Refining a minibinder for thymidylate kinase

The target is thymidylate kinase from a Planctomycetota bacterium, an enzyme that phosphorylates dTMP to supply DNA precursors. The site is a largely nonpolar helix face, flanked by arginines on another helix and by two loops.

Target sequence: MAQFIVIEGIDGAGTSTQARRLAEALRDAGREVRETFEPTDGPVGLLIRSMLRKTEPPLPDPKAAKRLFARLFAADRHHHLHKPDDGVLSCLAANRDVVAARYVLSSLAYEGDDAIEQAFVLAQNAEFPTPDLTVYLDCPVSLALDRIRARGQTVELFENEAKLARVRAGYERALSGYPGVVLRLDAARAPEELTQDILSQIAR

Starting binder, 78 residues: SKEKLEEAMQKVLNLLLKLFDSGKVNAESVLKLVQSDDYKEFQKEYEEERKKGKIAYRYHNVYVAMQLLKDEFAKEIQ

Predicted structure:
């Protein structure tokens, strides 16, 4: 059966790298695979990226701003899941594995600062499917920051050291008590080793 | 049954969304939700379906959201 696999972690943890490596390895094993990501390149995903590039937050109240992002990410996710042909659900129904960089745990980590806000995020995402496997790439903030700087990436609202630390703590809160299947990996390990551990988990 | 779980989940989700739209998430409003027949039915159906084996994961989002609110206000609700 086709599997829905999500790679999660702070920016710089290697989520895109592992999504690509895993998709390639699954294809080498004879699988049809859709490699994808959130926020998407769809209309809502592009709006989200536009807003994240701005130096000013979209609303003066930080909680209200995070709730706005939570709703926008949920809208982008809905479209990503349901769009015909190459949407996540269409791919799975066609027996194509889906490997996605980021999903609901990202929304919890970025927008769920406390139990109430986490409950808000879960309510916005209530009807979305849980992945068959979530891979959490546990990355120290200093290593993530070094990797971001080495890439020369455009600076976004969430990429400075303090923001990376908050998001990393947000992942720990979101993972606490999360009932889905999670494989936690040390992001400092060699990329090839991480990919092999993911493949071993999928084969079970 | 899974049909009962789906109906129960939708009722609790609607109550959660109304709670957040009200802007008044506090011990009183959470207690009212926790004591509701809709929540009790959902909790029962969720636990029964979970005991039968693997359950569709989308239901646990509402379940966990309710647990987070219950735990946040546990001292006040007692």
């Amino acid at each position: 059966m086709a599997q829905f696999i999500v790679i999660e972690g702070i920016d710089g943890a290697g989520t895109s790298t592992q999504a690509r490596r895993l998709a390639e390895a699954l294809r080498d094993a004879g699988r049809e695979v859709r490699e994808t990501f959130e926020p998407t390149d769809g209309p809502v995903g592009l709006l989200i990226r536009s807003m994240l590039r701005k130096t000013e937050p979209p609303l003066p109240d930080p909680k209200a701003a995070k709730r706005l992002f939570a709703r926008l990410f949920a809208a982008d996710r809905h479209h990503h899941l349901h769009k015909p042909d190459d949407g996540v659900l269409s791919c799975l129904a066609a027996n194509r594995d889906v490997v996605a960089a980021r999903y609901v745990l990202s929304s919890l980590a970025y927008e769920g600062d406390d139990a109430i806000e986490q409950a808000f995020v879960l309510a916005q995402n209530a009807e979305f499917p849980t992945p068959d496997l979530t891979v959490y790439l546990d990355c120290p903030v200093s290593l993530a920051l070094d990797r971001i700087r080495a890439r020369g990436q455009t600076v976004e609202l969430f990429e400075n050291e303090a923001k990376l630390a908050r998001v990393r703590a947000g992942y720990e809160r979101a993972l606490s008590g999360y009932p889905g299947v999670v494989l936690r990996l040390d992001a400092a390990r060699a990329p090839e080793e991480l990919t092999q551990d993911i493949l071993s988990q999928i084969a079970r | 049954s899974k049909e009962k779980l789906e109906e129960a989940m939708q009722k609790v989700l609607n109550l959660l969304l109304k709670l957040f739209d009200s802007g008044k998430v506090n011990a009183e409003s959470v207690l009212k939700l926790v004591q509701s027949d809709d929540y009790k039915e959902f909790q029962k159906e969720y636990e029964e379906e979970r005991k039968k084996g693997k359950i569709a994961y989308r239901y646990h989002n509402v379940y966990v959201a309710m647990q987070l609110l219950k735990d946040e206000f546990a001292k006040e609700i007692q």

The binder's first and fourth helices lie against target residues Ala115 to Glu127, reaching Arg71 on one side and Pro179 on the other. All structures here are modeled, so every effect on binding is a prediction rather than a measurement. Swaps are always in the binder, and each mutant is compared with the parent sequence, the best design so far.

Mutant 1. How does H60L/V62Y bind compared with the parent sequence? Result: Much more weakly, by prediction. On the fourth helix, His60 rests on target Pro179, and Leu60 adds Thr130 and Tyr178. Tyr62 settles against target Ala126, which Val62 only grazes, while binder Leu13 loses target Ala123. The added bulk may disturb the fit, but neither swap can be blamed alone.

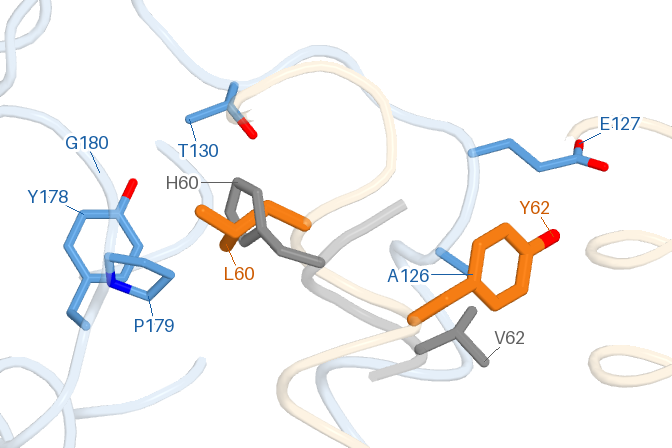
H60L/V62Y near target Ala126, Thr130, Tyr178 and Pro179, with old side chains gray, new ones orange and target residues blue. Each close-up shows one of several predicted models, with close polar atoms joined by dashes; a bond that most other predictions lack is treated as absent in the text.

Mutant 2. Does R58Q sacrifice binding strength? Result: No, predicted strength is preserved. Glutamine lies against target Glu127 as arginine does, though binder Glu72 loses touch with target Ile116. The positive charge at this fourth-helix position seems dispensable. The parent sequence stays.

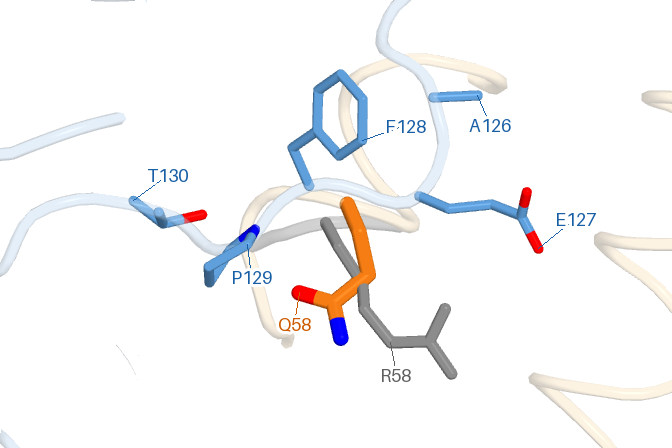
R58Q beside target Ala126, Glu127 and Thr130.

Mutant 3. What would you expect from Y57F/L68Q? Result: Expect much weaker binding. Phe57 extends from target Thr130 to Tyr178 and Pro179. Further along the fourth helix, Gln68 hydrogen-bonds to target Gln118 but gives up leucine's contact with Ala119, and binder Asn61 loses its bond to the backbone of target Asn125. A polar amide may suit this greasy face poorly, though the swaps are not tested separately.

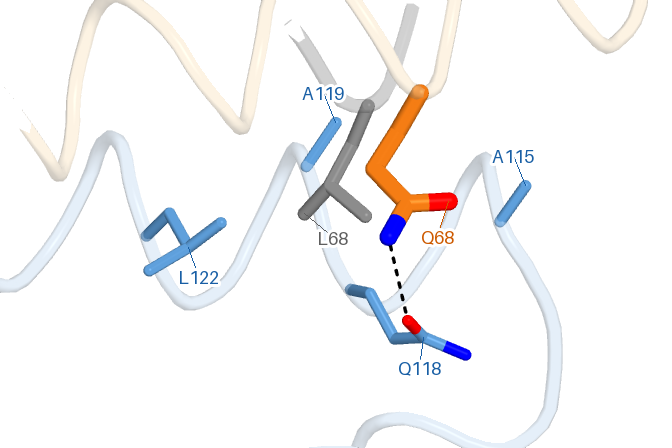
L68Q among target Ala115, Gln118, Ala119 and Leu122.

Mutant 4. Does E72F give better affinity than the parent sequence has? Result: No, computed affinity is about equal, and the swap is dropped. Late in the fourth helix, glutamate and phenylalanine both lean on target Ala115 and Ile116. The ring finds no new partner, which may be why extra hydrophobicity brings nothing.

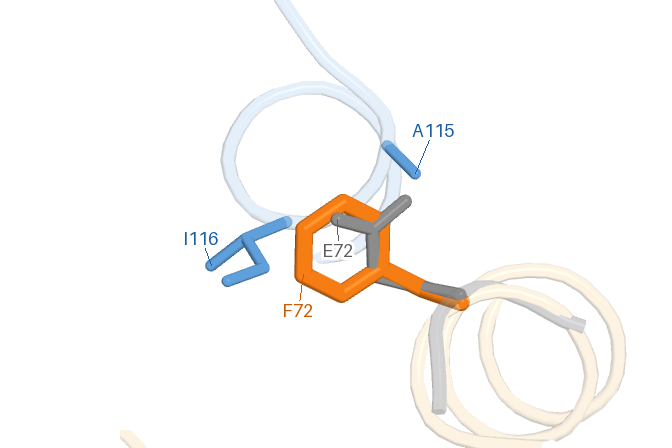
E72F next to target Ala115 and Ile116.

Mutant 5. Tighter or looser binding after N61Q? Result: Neither, really, in the model. The longer amide keeps target Leu122 but loses Ala126 and the hydrogen bond to the Asn125 backbone. Binder Leu16 and Leu17 meanwhile meet target Ala123, and binder Phe20 meets target Arg67, perhaps compensating. The parent sequence keeps Asn61.

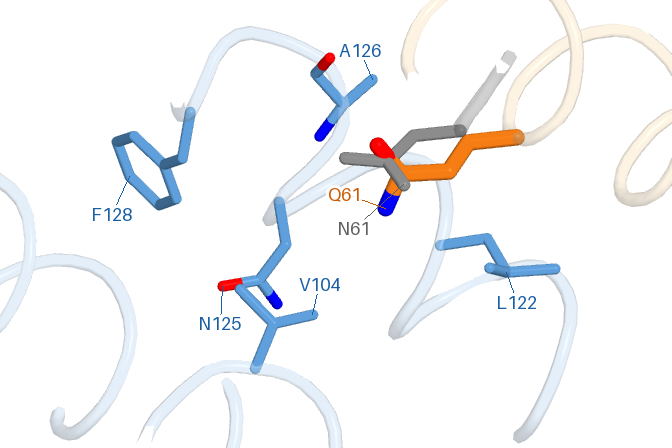
N61Q near target Leu122, Asn125 and Ala126.

Mutant 6. Would Y57L outcompete the parent sequence? Result: Yes, it is predicted to, and it becomes the new parent sequence. Tyrosine rests only on target Thr130, whereas leucine also reaches Tyr178 and Pro179. Binder Leu17 gains target Ala123 and binder Arg58 forms a salt bridge with target Glu127, although binder Asn61 loses its backbone bond. A compact nonpolar side chain may nestle better between the loops. Phenylalanine reaches the same residues in mutant 3, so these contacts alone guarantee nothing.

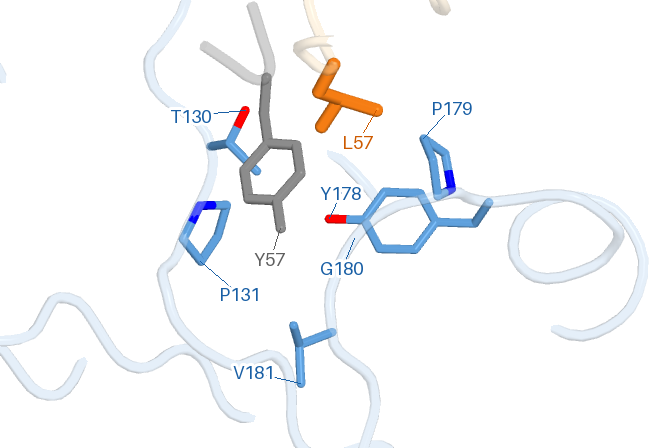
Y57L beside target Thr130, Tyr178 and Pro179.

Mutant 7. How does L16A/N61D bind compared with the parent sequence? Result: Far more weakly, according to the model. On the first helix, Ala16 loses leucine's faint contact with target Ala123. Asp61 keeps target Leu122 but loses Ala126, and binder Arg58 packs less against target Glu127. Burying a carboxylate could be costly, as could trimming the leucine; the pair leaves this unresolved.

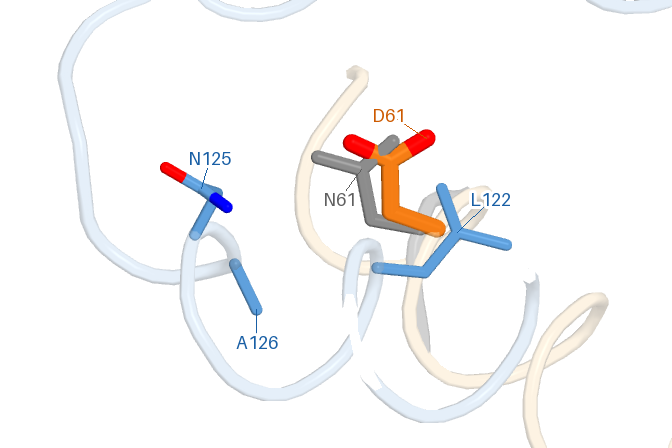
N61D near target Leu122, Asn125 and Ala126.

Mutant 8. Does L33I sacrifice binding strength? Result: No, strength is expected to hold, with no gain to carry forward. Neither side chain at this second-helix position makes lasting contact with the target, so an exchange of isomers plausibly goes unnoticed.

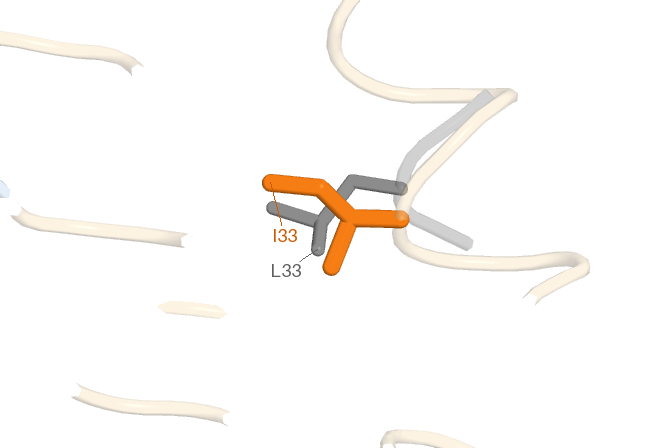
L33I, with no target residue close enough to draw.

Mutant 9. What would you expect from L13I/R58H? Result: Expect weaker binding. Leu13, on the first helix, spans target Ala123, Ala126 and Glu127, but isoleucine holds only Ala126. His58 lacks the salt bridge to Glu127 and merely brushes that loop. Binder Leu17 and Leu57 also shed contacts. Since glutamine is tolerated at 58 in an earlier parent sequence, isoleucine's different branching is a suspect, though an unproven one.

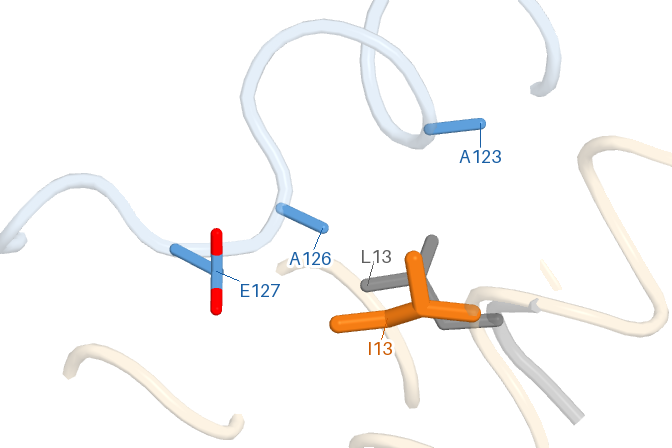
L13I against target Ala123, Ala126 and Glu127.

Mutant 10. Does H60Y give better affinity than the parent sequence has? Result: Yes, better predicted affinity, and the swap joins Y57L in the parent sequence. Histidine meets only target Pro179. Tyrosine lies along Gly177, Tyr178 and Pro179 and hydrogen-bonds to the backbone of Ser176 and Gly177. A long ring with a polar tip appears to suit this loop, enough to outweigh binder Arg58 losing its salt bridge.

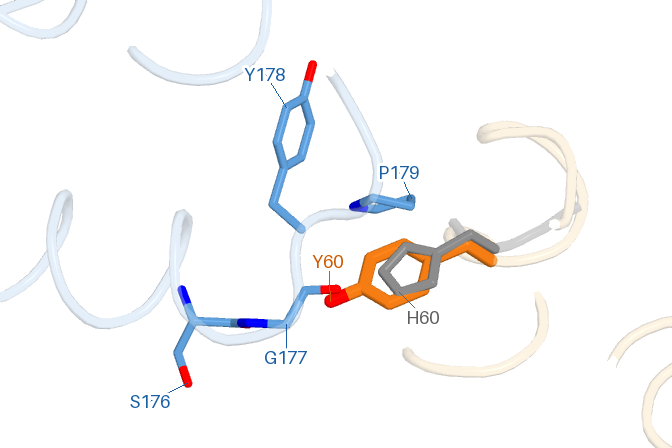
H60Y along target Ser176, Gly177, Tyr178 and Pro179.

Mutant 11. Tighter or looser binding after M9R? Result: Looser, as modeled. Met9, on the first helix, lightly touches target Glu127. Arginine forms a salt bridge with it and bonds to the backbone of target Ala126, while binder Asn61 loses its own bond to that backbone and binder Leu16 loses target Ala123. The new pairing may simply displace useful interactions.

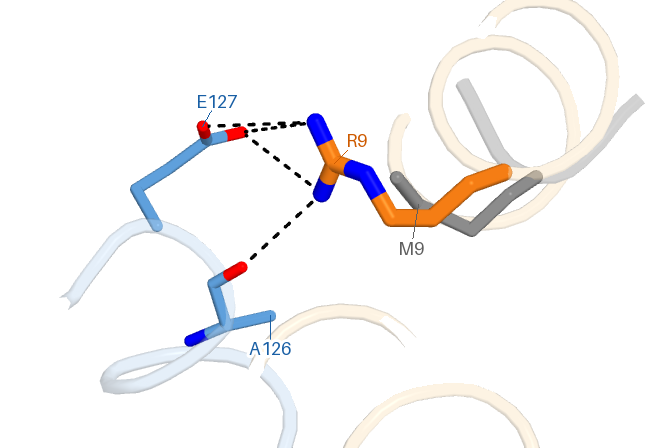
M9R beside target Ala126 and Glu127.

Mutant 12. Would R58K/I77M outcompete the parent sequence? Result: Yes, the prediction is that it would, and both swaps are carried forward. Lysine skims target Ala126 and Glu127 just as arginine does, and position 77, near the binder's end, makes no lasting target contact in either form. The contacts do not explain the gain or show which swap supplies it.

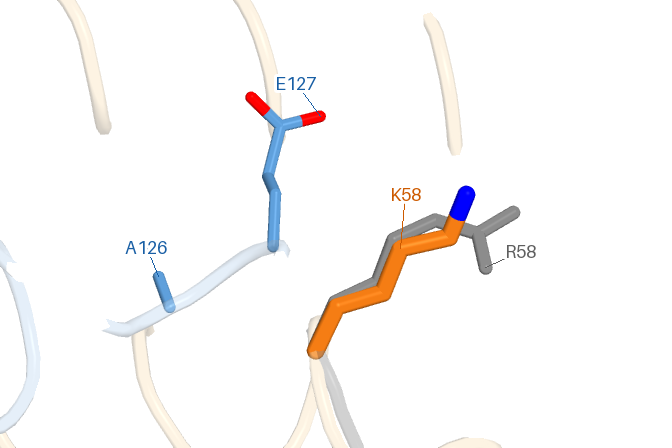
R58K near target Ala126 and Glu127.

Mutant 13. How does F20H bind compared with the parent sequence? Result: It is predicted to bind much more weakly. Phe20, on the first helix, covers target Ala119 and Phe120. Histidine keeps Phe120 and hydrogen-bonds to target Arg71, but leaves Ala119. The smaller, polar ring probably shields this hydrophobic patch too poorly for the bond to compensate.

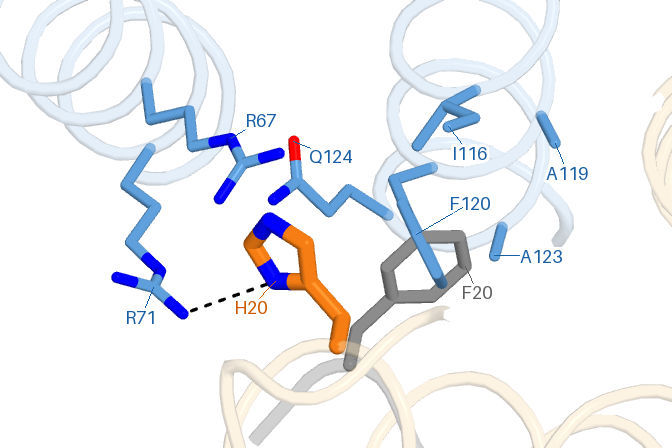
F20H among target Arg71, Ala119 and Phe120.

Mutant 14. Does Y60A sacrifice binding strength? Result: Yes, a great deal of predicted strength. Alanine retains target Pro179 but loses Gly177, Tyr178 and the backbone hydrogen bonds, and binder Leu16 slips off target Ala123. Together with H60Y, this suggests that tyrosine's reach along the loop matters.

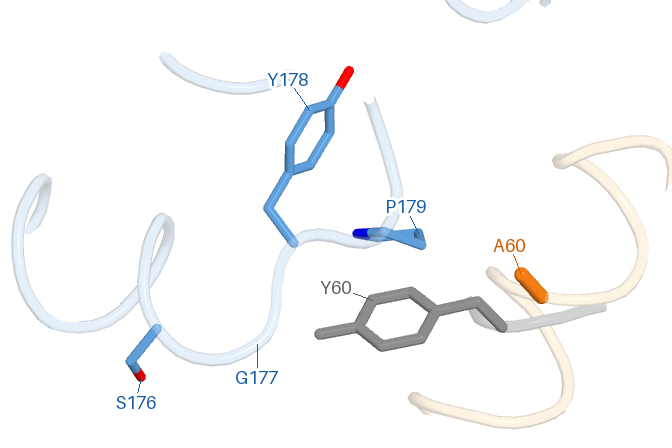
Y60A beside target Ser176, Gly177, Tyr178 and Pro179.

Mutant 15. What would you expect from D21P/E72K? Result: Expect far weaker binding. Pro21 forfeits aspartate's salt bridge with target Arg71, and Lys72 leaves target Ala115 and Ile116. The binder shifts, bringing its Tyr46 and Arg50 to the loop around target Gly177, while its Gln10 loses target Glu127 and its Leu13 loses target Ala123. Proline may distort the first helix, but the charge reversal at 72 could also contribute.

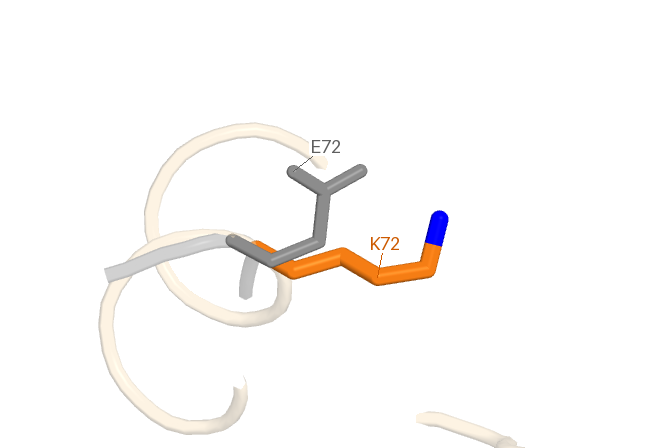
E72K, with the old binder laid onto the new pose and no target residue close enough to draw.

The best design is mutant 12, which carries Y57L/R58K/H60Y/I77M. It is predicted to bind far better than the starting binder, with a confidently modeled interface.

Final sequence: SKEKLEEAMQKVLNLLLKLFDSGKVNAESVLKLVQSDDYKEFQKEYEEERKKGKIALKYYNVYVAMQLLKDEFAKEMQ

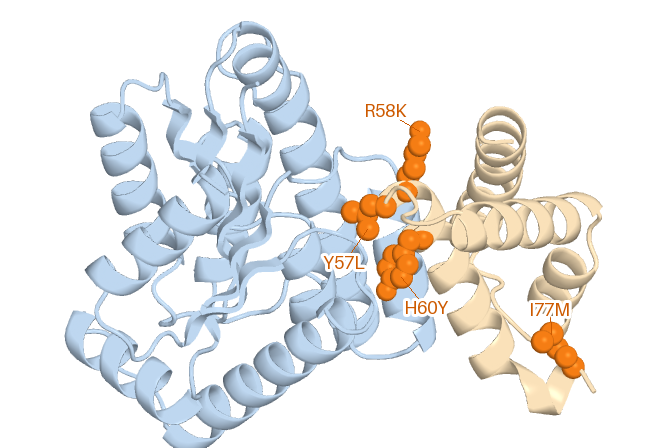
The whole final complex, with the target pale blue, the binder pale orange and side chains that differ from the start as orange spheres.

What does this target want from a binder? The predictions favor nonpolar cover for the target helix from Ala115 to Ala123, supplied by binder Leu13, Leu16, Leu17, Phe20, Val25, Val64, Ala65, Leu68, Leu69 and Phe73. Of these, only Phe20 is tested alone. At the loop around target Pro179, they favor a compact leucine at binder position 57 and a tyrosine at 60 that reaches the backbone. The best design also keeps polar links from binder Asp21 to target Arg71, Gln10 to target Glu127 and Asn61 to the target Ala126 backbone. Binder positions 33, 58, 61 and 72 each tolerate at least one substitute.

The predictions argue against shrinking Tyr60 and against trading nonpolar packing for a hydrogen bond or salt bridge, as with histidine at 20 or arginine at 9. Glutamine at 68, aspartate at 61 and proline at 21 also deserve caution, though each is seen only alongside another swap.